The target is a cupin type-2 domain-containing protein from Pseudomonadota, possibly just one domain of it. The binding site is a patch of beta strands and adjoining loops, and the binder is an antibody Fv.

Target: MKEGKRELRLEGIQSETVMDGADMRARVYTLAAGQRIPWHYHSKIADAFFCLDGPMVVETRAPGAKHLLHAGDRCTVPPMTAHCVYGANDGSCKYLILQGVGEYDNHAVGG

Starting design: VH: EVQLVESGGGLVQPGGSLRLSCAASGFTLSDYLMHWVRQAPGKGLEWVASIFAGGSYTSYADSVKGRFTISADTSKNTAYLQMNSLRAEDTAVYYCARDLFRGSYGIVIGGMAYWGQGTLVTVSS VL: DIQMTQSPSSLSASVGDRVTITCRASQSNIDSSLAWYQQKPGKAPKLLIYSDDYRLSGVPSRFSGSRSGTDFTLTISSLQPEDFATYYCQQDDLGESWTFGQGTKVELK

Here is the predicted structure of the unmutated complex.
């Protein structure tokens, strides 16, 4: 079981650190079929998602929107917007995420 | 102010062709999913086709695949529905609709929030 | 394409009644969502609810949506005179199709 506080990891979700800076970070996540990044938000930073292997969904609350991304597509989730991430139709997906500019935090919310 | 104006409807014989236009104003058409939805007289709504002109997305209902083509001319801010091999069952009012959310780098699914007034297509001998 | 079965096909109700309309998807797509539309004769449809239960800005709070699996419900908590209309559900199938239900006509009793 990976330590979720340090990486905010869930069981079996593959991640790769691309870069860490003072006020930004870049990761590649691989989600296997059925895996999800649970609902959460960031208070200060935005998430910029770049789909590497899709289709994938970035789902938000307020507004309730589903961003459907194929390879080469992207979207940005602003601070204070709850979101979750998954492969379309319970499939797998792979994406680059840029997180910043500012201090990283993670606030889990109910799903 | 968001506006959608359909045109190009009319009377056409079975086997014929017709091109519908949806002129958009108040927003950039290529930023949104656009839909064609039809309604036969006295009947319910039937989705026909969708396009995201900011990318490579199109989708068609099974009933029109191979006969209808959705397209857009972003320089004219206009979507089109080319209808070929028309049949009597294609008789309907055709609506153009815009989805709720802007999708700059991929489609964003919400709901068909803005509608035109429709254009009537009648397929009759 | 996914089929949406809407029930009832029509109903009669009085002002002040609670009205419930149900849609059922023919196939489970847990990640698709559903929208609800109102249509009055001679008019284009009007979006009420999107993404299962989000009320569009300007839609009265008496309208609400809910989901349980493949069953979707539109509720009008206290029917008003302007609510006599035909209502349609529509599932997005994550962009594969945008299928409407057959409609439910709500008529004055």

All structures and outcomes here are computed, not measured. Residues are numbered sequentially along each chain, without an antibody numbering scheme.

Q: What do light-chain Asp31→Trp and heavy-chain Val108→Asp together do to predicted affinity?

A: They reduce it sharply. In the starting design, Asp31 in CDR-L1 forms a salt bridge with target Arg36, and Val108 in CDR-H3 rests against target His67. The variant has no reliable pose. Losing an ion pair or placing a charge at a packing contact could each be responsible.

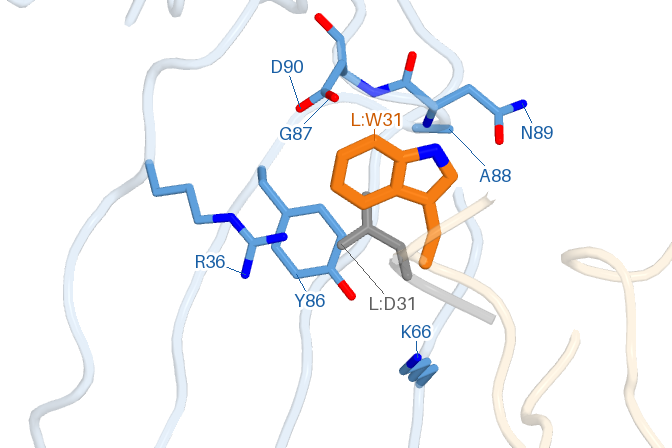
Light-chain Asp31→Trp near target Arg36, Lys66 and Tyr86, with the old side chain gray, the new one orange and target residues blue. Throughout, dashed lines are the polar contacts of just the one model drawn; the discussion ignores those that don't recur across predictions.

Q: Would you keep or drop the light-chain Ser33→Leu variant?

A: Drop it; predicted binding suffers badly. Ser33 in CDR-L1 only grazes target Lys66, yet this one replacement leaves the complex without a dependable pose. The position probably has too little room for leucine, or needs a polar group.

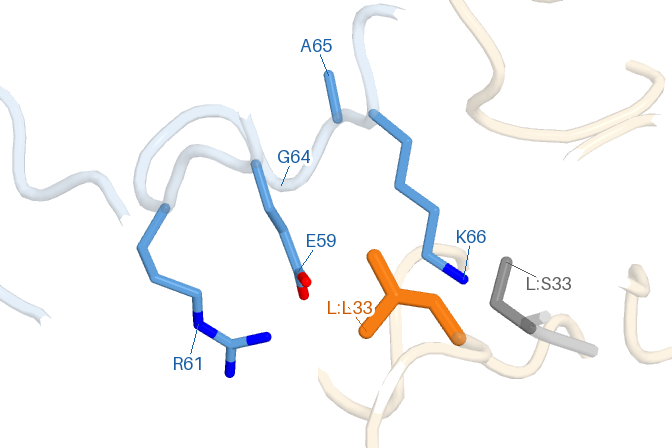
Light-chain Ser33→Leu near target Glu59, Ala65 and Lys66.

Q: Is predicted binding lower or higher after heavy-chain Phe101→Asp with light-chain Ser33→Leu and Tyr50→Phe?

A: Much lower. Phe101 in CDR-H3 normally covers target Pro63 and Ala65, while framework Tyr50 lies against target Gly64. Again no convincing pose emerges. Since Ser33→Leu does that alone, little can be learned about the other two replacements.

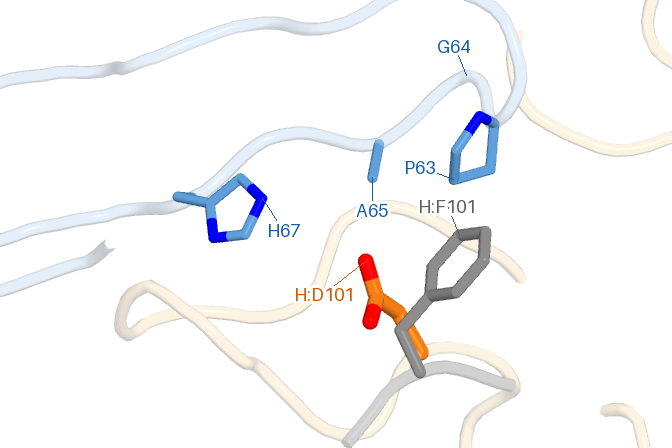
Heavy-chain Phe101→Asp near target Pro63 and Ala65, with the variant overlaid on the earlier design's pose.

Q: How is heavy-chain Ile107→Glu with Val108→Met expected to fare against the best design so far?

A: Far worse. In CDR-H3, Ile107 pairs backbone to backbone with target Leu68 and leans on it, while Val108 meets target His67. The variant cannot be placed with confidence. Both beta-branched residues are gone, which may unsettle the strand pairing, though their effects cannot be separated.

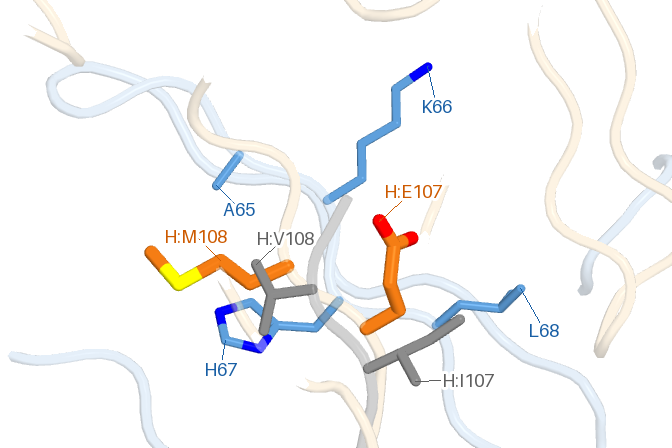
Heavy-chain Ile107→Glu and Val108→Met near target His67 and Leu68.

Q: Good or bad for predicted binding: heavy-chain Ile107→Gln?

A: Neither, so the starting design stays. Glutamine preserves both the backbone hydrogen bond and the packing with target Leu68, suggesting that isoleucine itself is not essential. Elsewhere, heavy-chain Tyr57 picks up target His70 and Asp73, and light-chain Ser33 hydrogen-bonds to target Lys66, with no net benefit.

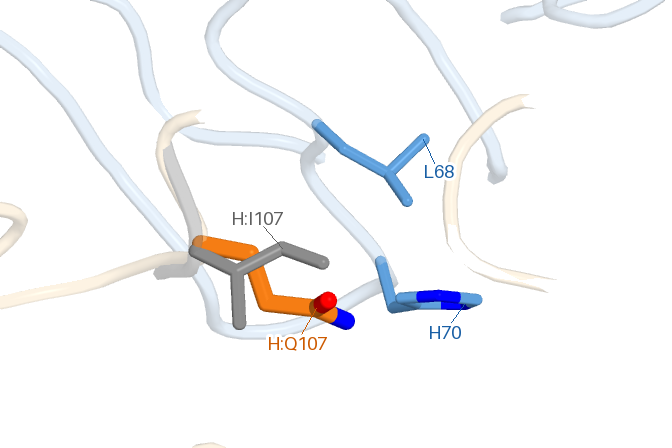
Heavy-chain Ile107→Gln near target Leu68 and His70.

Q: Would light-chain Asp31→Arg with heavy-chain Tyr105→Gln hurt how this binder sticks?

A: Yes, it is predicted to hurt. Arg31 gains a salt bridge with target Asp90, but puts a positive charge beside target Arg36, the aspartate's former partner. In CDR-H3, Gln105 touches target Asp73 and Arg74 but lacks the tyrosine's backbone hydrogen bond to Arg74. Either change could explain the decline.

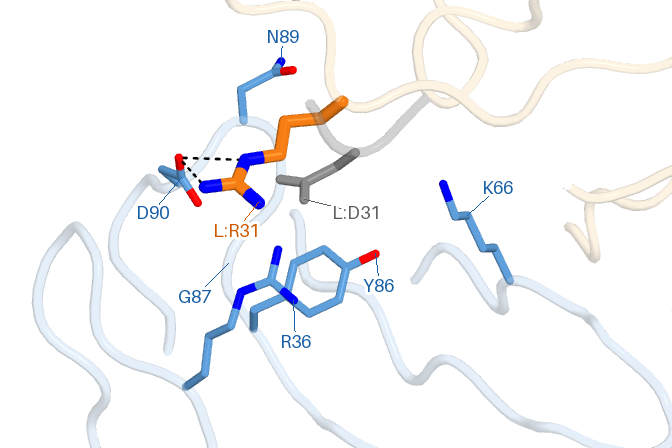
Light-chain Asp31→Arg near target Arg36, Lys66 and Asp90.

Q: What does heavy-chain Phe101→Gln do to predicted affinity?

A: It reduces it. The ring's packing against target Pro63 and Ala65 gives way to a hydrogen bond with the backbone of target Gly64, while light-chain Ser51 loses its own bond to that backbone. This nonpolar patch appears to prefer a hydrophobic cover.

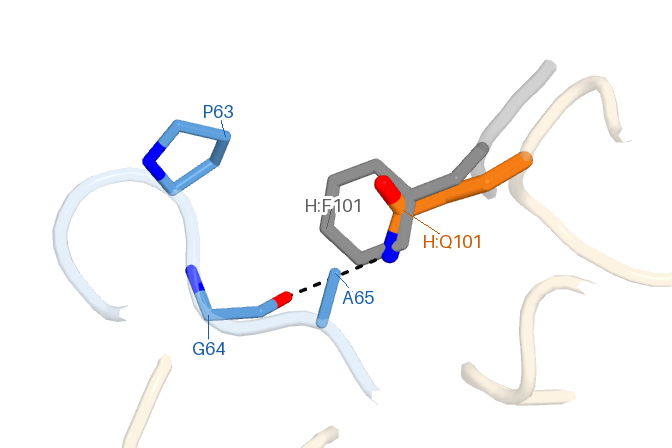
Heavy-chain Phe101→Gln near target Pro63, Gly64 and Ala65.

Q: Would you keep or drop the variant with heavy-chain Val108→Trp and Ile109→Glu?

A: Drop it; modelled binding is far poorer. Val108 sits against target His67, and Ile109 continues the CDR-H3 backbone pairing at target Lys66. With both replaced, no trustworthy pose is found. The added bulk, the new charge or both may disrupt this stretch.

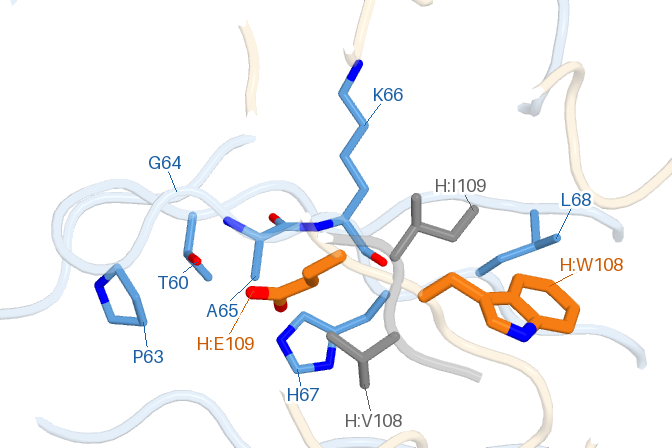
Heavy-chain Val108→Trp and Ile109→Glu near target Lys66 and His67, with the variant overlaid on the earlier design's pose.

Q: Is predicted binding lower or higher after heavy-chain Tyr105→Val and Ile107→Gly with light-chain Asn29→Val?

A: Much lower. Val105 touches target Asp73 but gives up both packing and backbone bonding with Arg74. Gly107 keeps the backbone bond to target Leu68 but has no side chain to pack there. In CDR-L1, Val29 loses the asparagine's hydrogen bond to target Asn89. These losses plausibly add up.

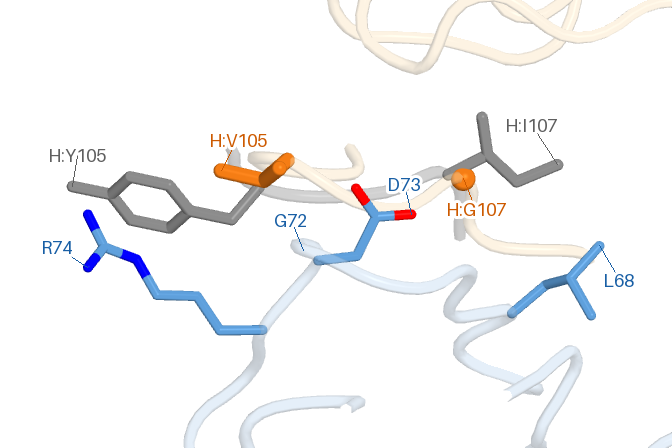
Heavy-chain Ile107→Gly and Tyr105→Val near target Leu68, Asp73 and Arg74.

Q: How is heavy-chain Tyr57→Arg with light-chain Ile30→Gln and Asp93→Asn expected to fare against the best design so far?

A: Better, and all three replacements carry forward. Tyr57 in CDR-H2 has no steady contact in the starting design, whereas the long, flexible arginine lies against target His70 and hydrogen-bonds to it. Gln30 in CDR-L1 loses a faint touch on target Asp90, and position 93 in CDR-L3 makes no lasting contact either way. Light-chain Ser33 also bonds to target Lys66. Arg57 is a plausible contributor, but is not tested alone.

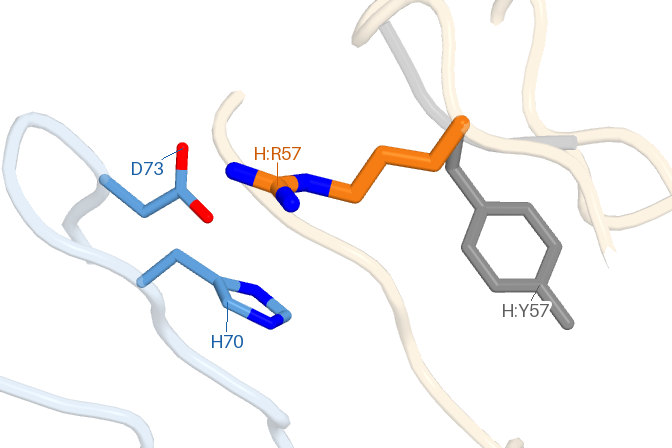
Heavy-chain Tyr57→Arg near target His70 and Asp73.

Q: Good or bad for predicted binding: light-chain Leu94→Val?

A: Good, and it joins the best design so far. Both side chains at this CDR-L3 position merely brush target Val57, Lys66 and Leu68. With valine, however, light-chain Asp92 forms a salt bridge with target Lys66, although light-chain Ser51 loses its bond to target Gly64. The smaller residue may let the loop settle within reach of the lysine.

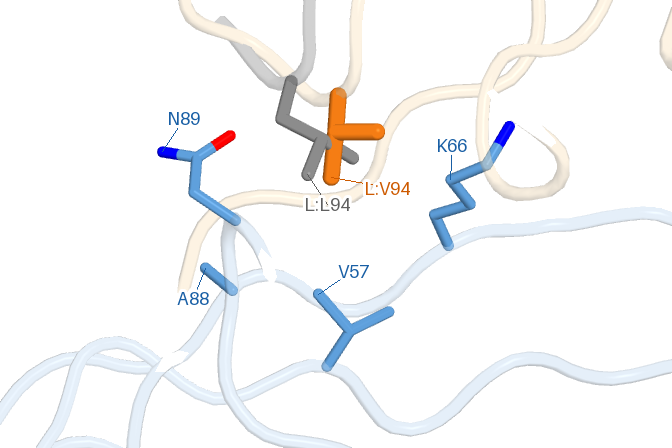
Light-chain Leu94→Val near target Val57, Lys66 and Asn89.

Q: Would light-chain Gln30→Asn, Asp31→Asn and Tyr54→Arg hurt how this binder sticks?

A: Yes, they are predicted to hurt. Position 30 remains peripheral. Asn31 hydrogen-bonds to target Asp90 but forfeits the salt bridge with Arg36. In CDR-L2, Tyr54 bonds to the backbone of target Ala62 and covers Gly64; arginine instead bonds to the backbone of target Arg61, bringing two positive charges together. The lost ion pair and the new repulsion are both suspects.

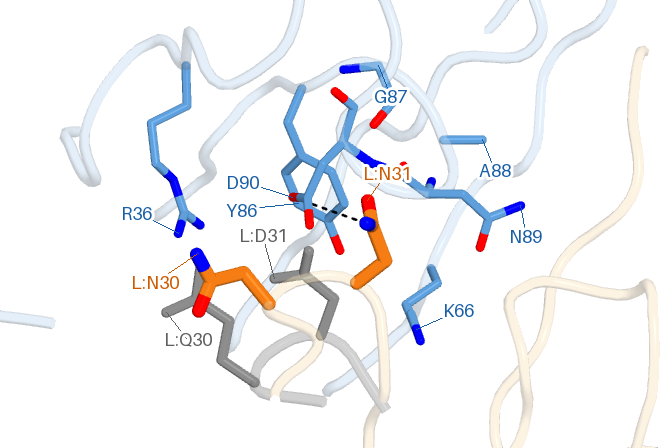
Light-chain Asp31→Asn and Gln30→Asn near target Arg36, Tyr86 and Asp90.

Q: What do heavy-chain Gly55→Arg and Asp99→Glu do to predicted affinity?

A: They raise it, and both carry forward. Gly55 in CDR-H2 has no steady contact, but arginine reaches target Asp73 for a salt bridge and hydrogen-bonds to the backbone of Gly72. Position 99 in CDR-H3 has no regular target partner before or after, and light-chain Ser51 regains its bond to target Gly64. The new charge pair is the likeliest explanation, though Glu99 could help indirectly.

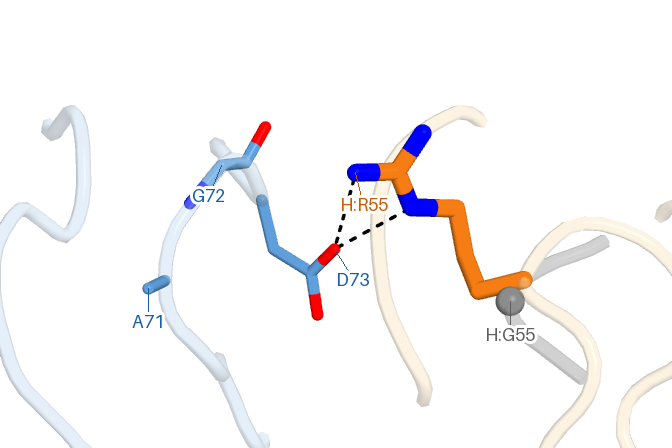
Heavy-chain Gly55→Arg near target Gly72 and Asp73.

Q: Would you keep or drop the heavy-chain Arg55→Phe variant?

A: Drop it; predicted binding suffers. Phenylalanine only skims target Asp73 and supplies neither the salt bridge nor the bond to Gly72. Heavy-chain Arg57 takes over the pairing with Asp73 without making up the loss, which supports a role for arginine's charge and hydrogen bonding at position 55.

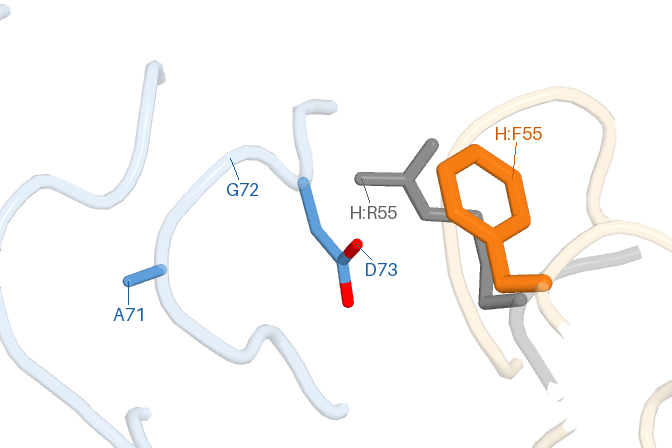
Heavy-chain Arg55→Phe near target Gly72 and Asp73.

The best design overall carries heavy-chain Gly55→Arg, Tyr57→Arg and Asp99→Glu, with light-chain Ile30→Gln, Asp93→Asn and Leu94→Val. It is predicted to bind far better than the starting design, with a confidently modelled interface.

Final design: VH: EVQLVESGGGLVQPGGSLRLSCAASGFTLSDYLMHWVRQAPGKGLEWVASIFAGRSRTSYADSVKGRFTISADTSKNTAYLQMNSLRAEDTAVYYCARELFRGSYGIVIGGMAYWGQGTLVTVSS VL: DIQMTQSPSSLSASVGDRVTITCRASQSNQDSSLAWYQQKPGKAPKLLIYSDDYRLSGVPSRFSGSRSGTDFTLTISSLQPEDFATYYCQQDNVGESWTFGQGTKVELK

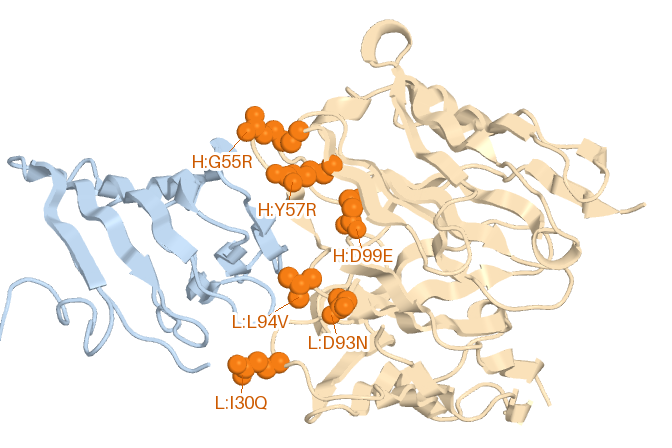
The whole final complex, with the target pale blue, the binder pale orange and side chains that differ from the start as orange spheres.

For this target, the predictions favor preserving the heavy-chain CDR-H3 core: Tyr105, Ile107 and Ile109 pair with the backbone of target Arg74, Leu68 and Lys66, Val108 meets His67, and hydrophobic Phe101 covers Pro63 and Ala65. Position 107 also accepts glutamine. Beside this core, they favor heavy-chain Arg55 at target Asp73 and, less certainly, Arg57 at His70.

On the light chain, they favor acidic Asp31 and Asp92 facing target Arg36 and Lys66, small polar Ser33 beside Lys66, and compact Val94. Light-chain Tyr50, Ser51 and Tyr54 hold the target loop around Gly64.

The clearest things to avoid are leucine at light-chain 33, glutamine at heavy-chain 101 and phenylalanine at heavy-chain 55. On evidence from combined replacements only, the predictions also discourage bulk or negative charge at heavy-chain 108, negative charge at 107 or 109, losing Tyr105, removing the charge of light-chain Asp31, and placing arginine beside target Arg36 or Arg61.